# A minibinder at the surface of a SUKH-3 immunity protein

The starting design was a helical minibinder of 65 residues that rested its first two helices against a SUKH-3 immunity protein from Sebaldella.

Target sequence: MYNFDKDILETLKKSGWQENREIPIHNILEYYEKIRYVCNDMQLKFLKNFSYLEITFENPHVKKFPRLKNIPVRFMLYPLDAAESVFRMRVRDYEIHFNKNMIPIAEVPTEEMTVFLAEDGVFYGGFDESVIEFGNNLNTVLYNLKNGITSPIIEVEDYDDENYDLDREFIKERLRNMKL

Starting binder: MSEKEAERNAYKRALLLNLIDMAKAGEDPEAIRVEARAIMARVRKRDPDFYRELMQDPAIRALIA

The predicted pose of the binder on its target:
């Protein structure tokens, strides 16, 4: 059972979430298997309960930056889009560094961040070689995002495990097509 | 460009425009320069085409000079 602050729970329900929500994730798991993302039971339950939601907050930095008034912060729970936003080999560097499996579950476009759920329930945010420990439960993650609370950046080395170079040509092709 | 890229770019531009406003208001120029340089460094790393576009704006060049 997930524990959410009252205001976060209200926002989740507005996005379409409910406690017993369980959606089909067959397409997500097919792609994860193709590029060697490994899920345990907790990660599977998370995907079934939370995938295909968009959670929106007012930008927490509006007082300092008034022009952000109309640019909300979005937590976009589209795991296939998240998987496409980062090279699999880059995520393997994160997995090696932290010694745990991770799955891409969301993006935060304003932070240029892909969000991962690790096998131990910890959420990480990645942007290239830089990683933050976002929180150990979804409420903390959303609370920090809503309130603009930052986490220390951890720099992850390039391990470059070529056994995980599984999606490079696909992602490069999509990037070329977007630029044309 | 994708909707996510467009949102990301709009956010970066809004931050820079806020810093230009702060510079015009006579706020701390060194703090503004540090923050503007950090923003532009990340744009340069993640989206070199957008970086080149932003650098065409003389007000943005002045922020990071």

Nothing was measured at the bench: every structure and every change in binding was a model's prediction.

Binder helix 1 began among charged target residues, including Arg74, Glu107 and Glu112, and ran on to a patch formed by the target's Phe65, Arg67, Leu68 and Ile71. Helix 2 offered a glutamate to target Lys64 and basic side chains to the target's Glu112, Asp128 and Glu129. In each round, a script made substitutions in the template, meaning the best design so far.

## Helix 3, outside the interface

Round 1 made D49E at binder Asp49, which had no lasting contact with the target. Introducing it left the predicted affinity about unchanged, and the starting design remained the template. Glu49 found no steady partner either, so lengthening the side chain while keeping its charge probably altered little that the target could sense.

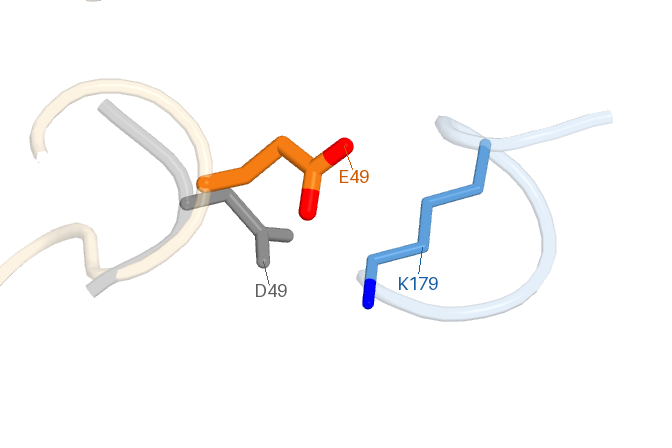
D49E near target Lys179, with the old side chain in gray, the new one in orange and the target in blue. Here and below, any dashes link polar atoms that lie close in one sampled model; the discussion ignores those that don't recur across predictions.

## Helix 1 and the surface around target Arg67

Round 2 tried A14P+L15M, where binder Ala14 had rested against target Arg67, and Leu15 against target Phe65 and Leu68. Compared with the template, predicted binding was far worse, and the pair was dropped. The model could not place the variant reliably. Proline lacks the backbone NH that a helix uses for hydrogen bonding, making it a plausible cause, although the two substitutions were not separated.

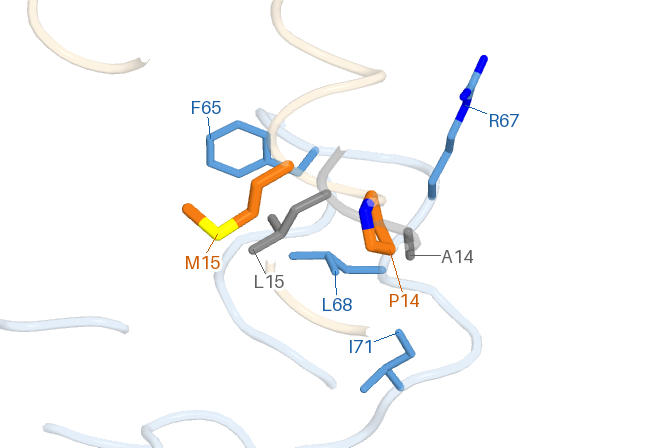
A14P+L15M beside target Phe65, Arg67, Leu68 and Ile71.

Round 3 made R8N+A14R. Binder Arg8 had formed a salt bridge with target Glu112, while Ala14 lay against target Arg67. Given these substitutions, the model expected greatly diminished binding, so the template stood. No dependable bound structure emerged. Removing a charge pair could have hurt, as could crowding a long, positive side chain against a target arginine.

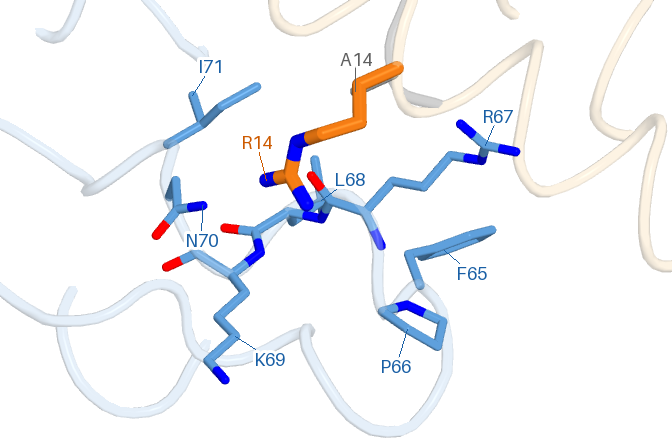
A14R laid onto the template's pose, among target residues including Arg67, Leu68 and Ile71.

Round 4 brought E7Q+L17K, replacing binder Glu7, the salt-bridge partner of target Arg74, and Leu17, which leaned on target Arg67. With both applied, binding was predicted to be reduced, and neither was kept. The variant's position was uncertain, but both substitutions made the binder more positive opposite an arginine, which may have been unfavorable.

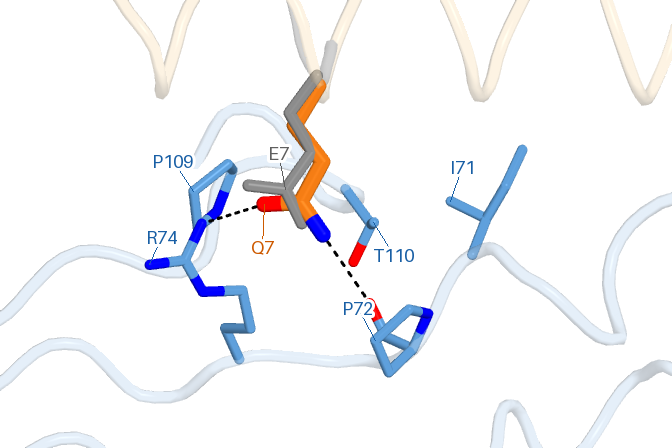
E7Q with target Arg74 and nearby Ile71, Pro72, Pro109 and Thr110.

Round 5 tested E7I+D21G at two binder acids: Glu7 had paired with target Arg74, and Asp21 with target Arg67. The combination seemed to hurt modelled binding badly and was discarded. There was no trustworthy structure to inspect. Neither new residue could form a salt bridge, however, and the flexible glycine may also have loosened the helix.

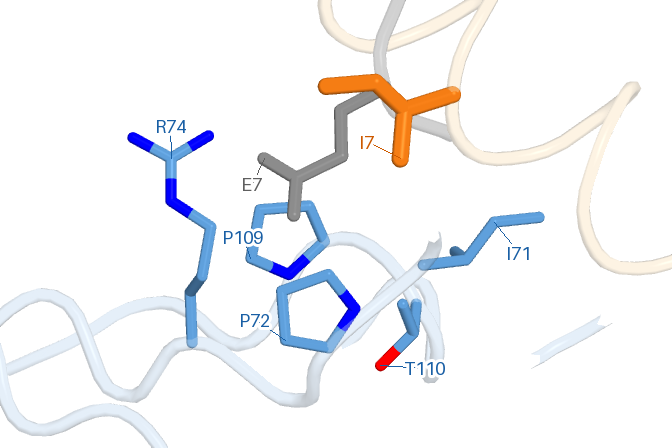
E7I with target Ile71, Pro72, Arg74, Pro109 and Thr110.

Round 6 made N18R+L19R. Binder Asn18 had touched target Phe65 and Arg67 and hydrogen-bonded to the latter's backbone, while binder Leu19 also met Phe65. Introducing the arginines sharply decreased predicted affinity, leaving the template in place. The model settled on no convincing arrangement. Bulky positive groups presumably suited neither the aromatic ring nor the arginine on this part of the target.

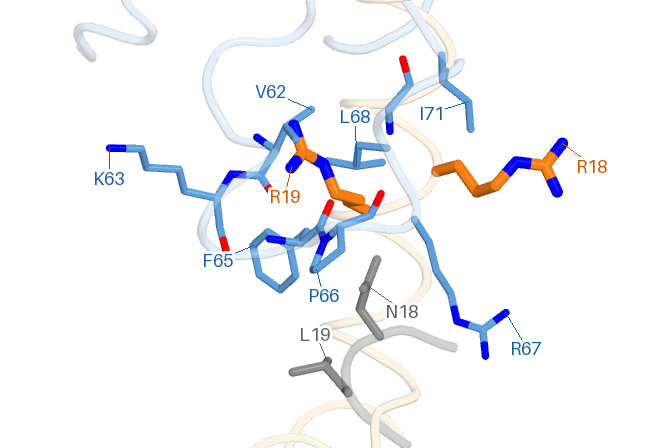
N18R+L19R laid onto the template's pose, near target Phe65, Pro66, Arg67 and Leu68.

Round 7 tried N18D alone, changing the same binder asparagine beside target Phe65 and Arg67. Against the template, computed binding was far better, and this variant became the new template.

Asp18 preserved the packing and the backbone hydrogen bond while adding a salt bridge to target Arg67. Aspartate is nearly the same shape as asparagine, so it probably supplied a complementary charge without spoiling the fit. Elsewhere, binder Leu17 gained a backbone hydrogen bond to target Arg67, and binder Met22 reached target Lys64. Binder Arg8 met target Pro109 but lost its salt bridge to Glu112.

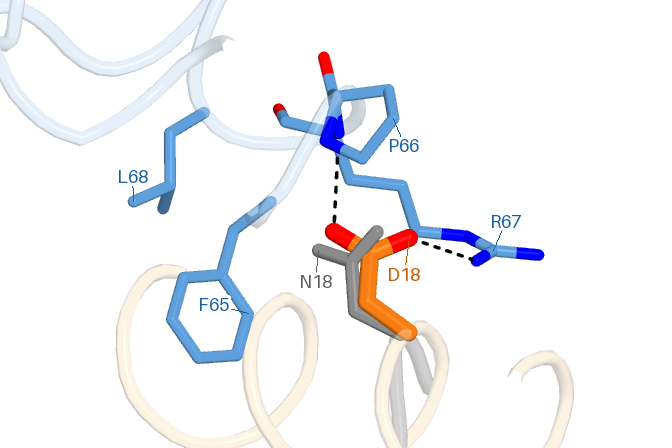
N18D beside target Phe65, Pro66, Arg67 and Leu68.

## The target's acidic side and its neighbors

Round 8 made R42F in helix 2. Binder Arg42 had lain against target Glu112 and Phe127, forming a salt bridge with the former and a hydrogen bond to the backbone of target Glu111. Given this substitution, the model expected essentially unaltered binding, and it was not adopted. Phe42 retained only the packing against Glu112, but binder Arg8 recovered its salt bridge to that residue, which may have offset the losses.

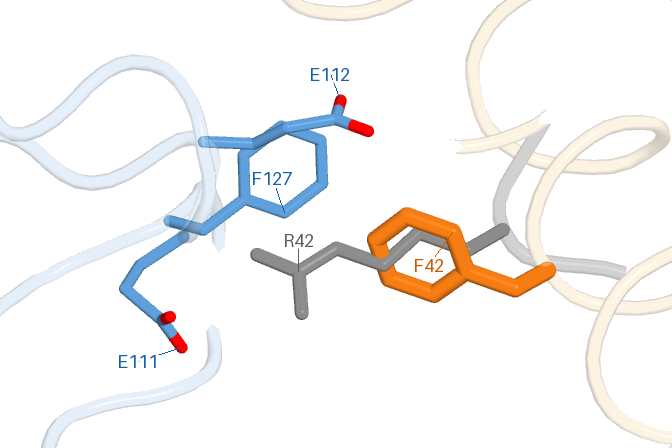
R42F with target Glu111, Glu112 and Phe127.

Round 9 combined R8W+Y11S+A14D. Binder Arg8 had touched target Pro109 and Glu112, Tyr11 had spanned target Leu68, Ile71 and Thr110, and Ala14 had met target Arg67. With these applied, predicted binding was greatly reduced, and the template was retained.

The binder shifted on the target. Its Trp8 lay along target Thr110, Glu111 and Glu112, Ser11 reached only Ile71, and Asp14 touched Arg67 and Ile71. Binder Lys12 lost its salt bridge to target Glu112, and binder Met22 left target Lys64 and Phe65. Losing the ring at position 11 may have unseated the helix, though either accompanying substitution could have contributed.

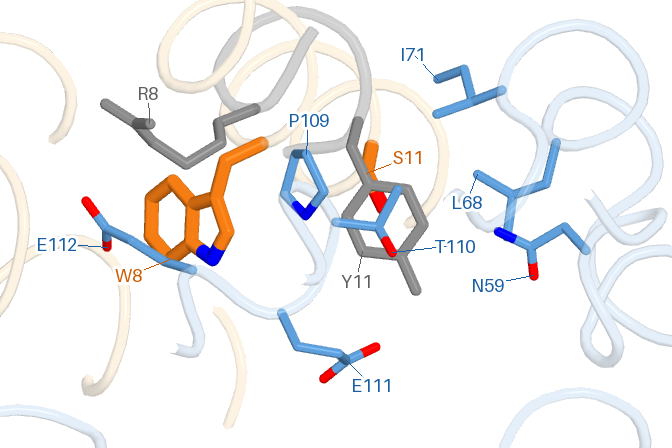
R8W+Y11S among target residues including Leu68, Ile71, Thr110 and Glu112.

Round 10 tested E7A+A14D+K45Q. Binder Glu7 had paired with target Arg74, Ala14 had sat against target Arg67, and Lys45 had bridged target Asp128 and Glu129. The set appeared to damage modelled binding severely and was set aside. Without a reliable placement, the cause stayed open, although charge partners had been removed from both helices. Asp14 had now appeared in two poor variants, a hint that an acid might not fit everywhere around Arg67.

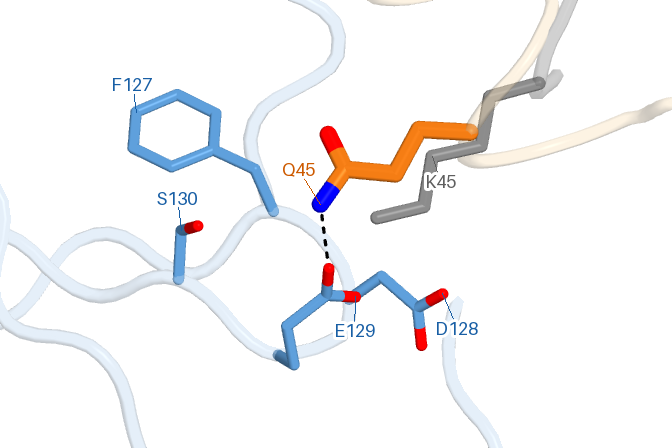
K45Q beside target Phe127, Asp128, Glu129 and Ser130.

## The hydrophobic center and its rim

Round 11 made Y11H+L15M. Binder Tyr11 had covered target Leu68, Ile71 and Thr110, and Leu15 had nestled against target Phe65 and Leu68. Introducing the pair increased predicted affinity, and both joined Asp18 in the template. His11 and Met15 touched the same residues as their predecessors, so the contacts did not explain the gain. A smaller ring or a more flexible hydrophobic chain may simply have fitted better. Methionine's acceptance here also strengthened the suspicion of proline in round 2.

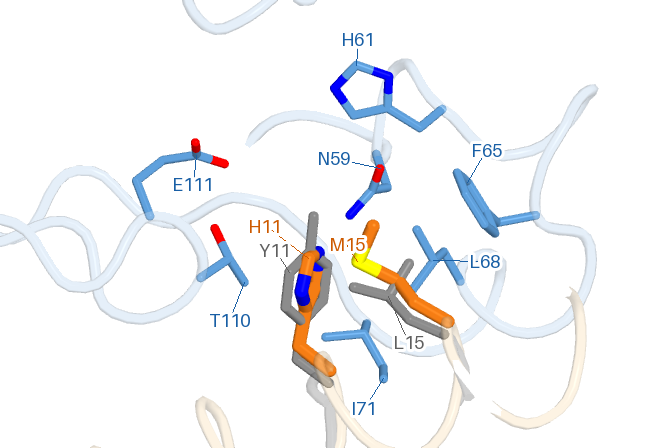
Y11H+L15M with target residues including Asn59, Phe65, Leu68, Ile71 and Thr110.

Round 12 tried K4Y+K45Y. Binder Lys4 had touched target Met76, Glu107 and Pro109 and formed salt bridges with Asp81 and Glu107, while binder Lys45 paired with target Asp128 and Glu129. Relative to the template, predicted binding was worse, and the pair was rejected. Tyr4 still lay against Glu107 and Pro109, and Tyr45 hydrogen-bonded to Asp128, but the salt bridges were gone. Neutral rings were probably poor replacements for positive charges at one or both acidic sites.

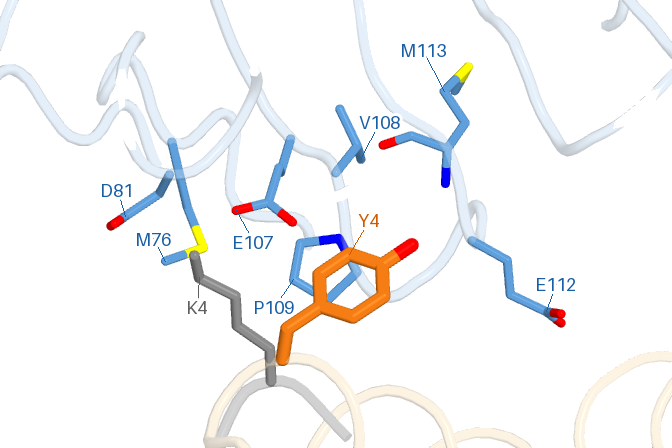
K4Y near target residues including Met76, Asp81, Glu107 and Pro109.

Round 13 combined A14G+M22Q+V43P. Binder Ala14 had touched target Arg67, Met22 had rested on target Lys64 and Phe65, and Val43 had no consistent target partner. Given these substitutions, the model expected improved binding, and all three entered the template.

Gly14 only grazed target Arg67 and Leu68, Gln22 hydrogen-bonded to the backbone of target Lys64, and Pro43 made no steady contact. Binder His11 gained a hydrogen bond to target Asn59. Binder Arg46 gained salt bridges to target Asp128 and Glu129, as its neighbor Lys45 gave up the one to Asp128. Glycine and proline usually destabilize helices, but here they may have allowed a small adjustment that favored the new polar contacts. No single substitution could be credited.

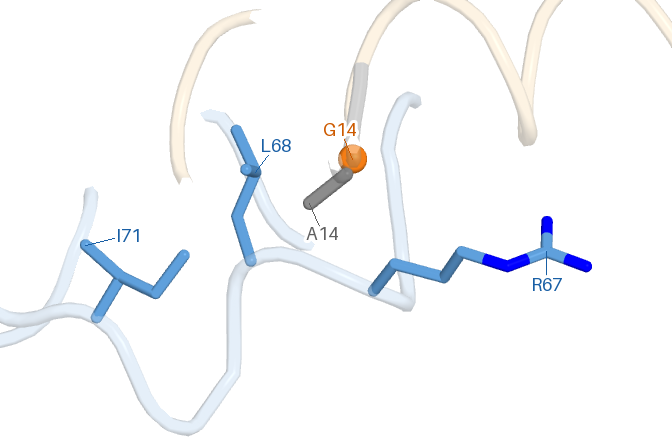
A14G beside target Arg67, Leu68 and Ile71.

## Around target Lys64 and Phe65

Round 14 restored two starting residues with M15L+Q22M. Binder Met15 had contacted target Phe65 and Leu68, and Gln22 had bonded to the backbone of target Lys64. With the reversions applied, computed binding fell steeply, so the template kept Met15 and Gln22.

Leu15 met the same partners, while Met22 exchanged the hydrogen bond for packing against target Lys64 and Phe65. Binder His11 gained a hydrogen bond to the backbone of target Thr110, and binder Arg8 lost the salt bridge to target Glu112 that it held in this template. The result suggested that Met15, Gln22 or both mattered, without distinguishing between them.

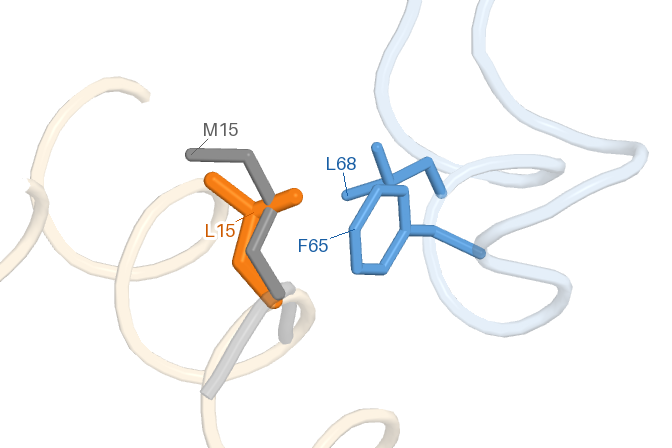
M15L against target Phe65 and Leu68.

Round 15 made E35D at binder Glu35, the salt-bridge partner of target Lys64. The substitution seemed neutral for predicted binding and was not carried forward. Asp35 kept the bridge, probably because the flexible lysine could reach an acid of either length.

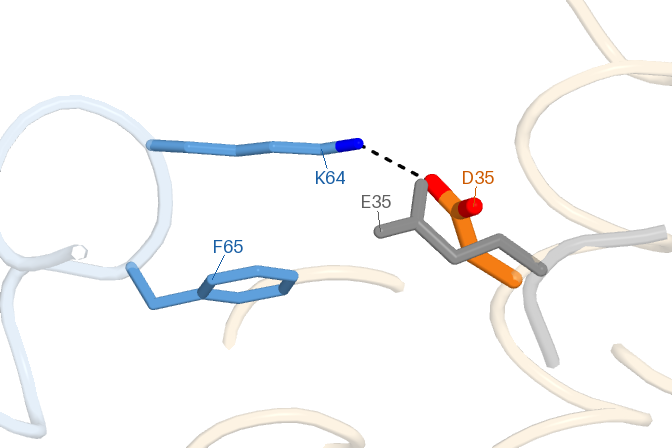
E35D with target Lys64 and Phe65.

## The whole interface

The best design was the template from round 13, carrying Y11H+A14G+L15M+N18D+M22Q+V43P. Its predicted binding was far better than that of the start, and its interface was modelled with confidence.

Final binder: MSEKEAERNAHKRGMLLDLIDQAKAGEDPEAIRVEARAIMARPRKRDPDFYRELMQDPAIRALIA

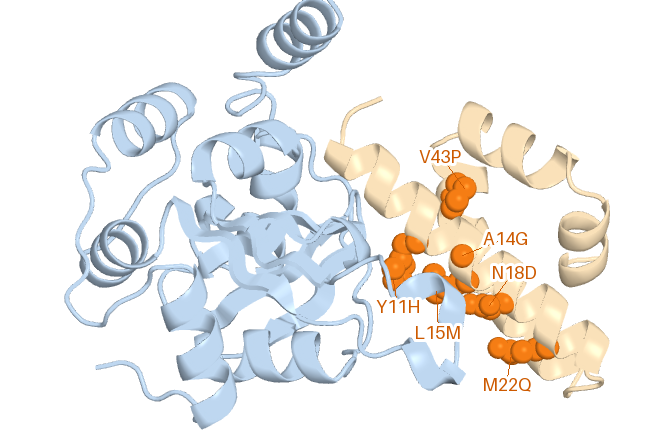
The final complex, with the target in pale blue, the binder in pale orange and the side chains that differ from the start as orange spheres.

The predictions most clearly favored a compact acid at binder position 18, facing target Arg67, the only gain traced to one substitution. Beside it, they favored a ring at 11 and hydrophobic side chains at 15 and 19 over target Phe65, Leu68 and Ile71. His11 with Met15, and Gly14 with Gln22 and Pro43, were supported only as groups.

Around that center, the favored designs matched charges. Binder acids at 7, 21 and 35 faced target Arg74, Arg67 and Lys64, while basic residues at 4, 8, 12, 45 and 46 faced the target's acids. Position 42 tolerated phenylalanine, and positions 35 and 49 took either acid. On the evidence of combined substitutions, the predictions argued against positive charge near target Arg67, anything larger than alanine at binder position 14, a small side chain at 11, and neutralizing the charges at 4, 7, 8, 21 or 45.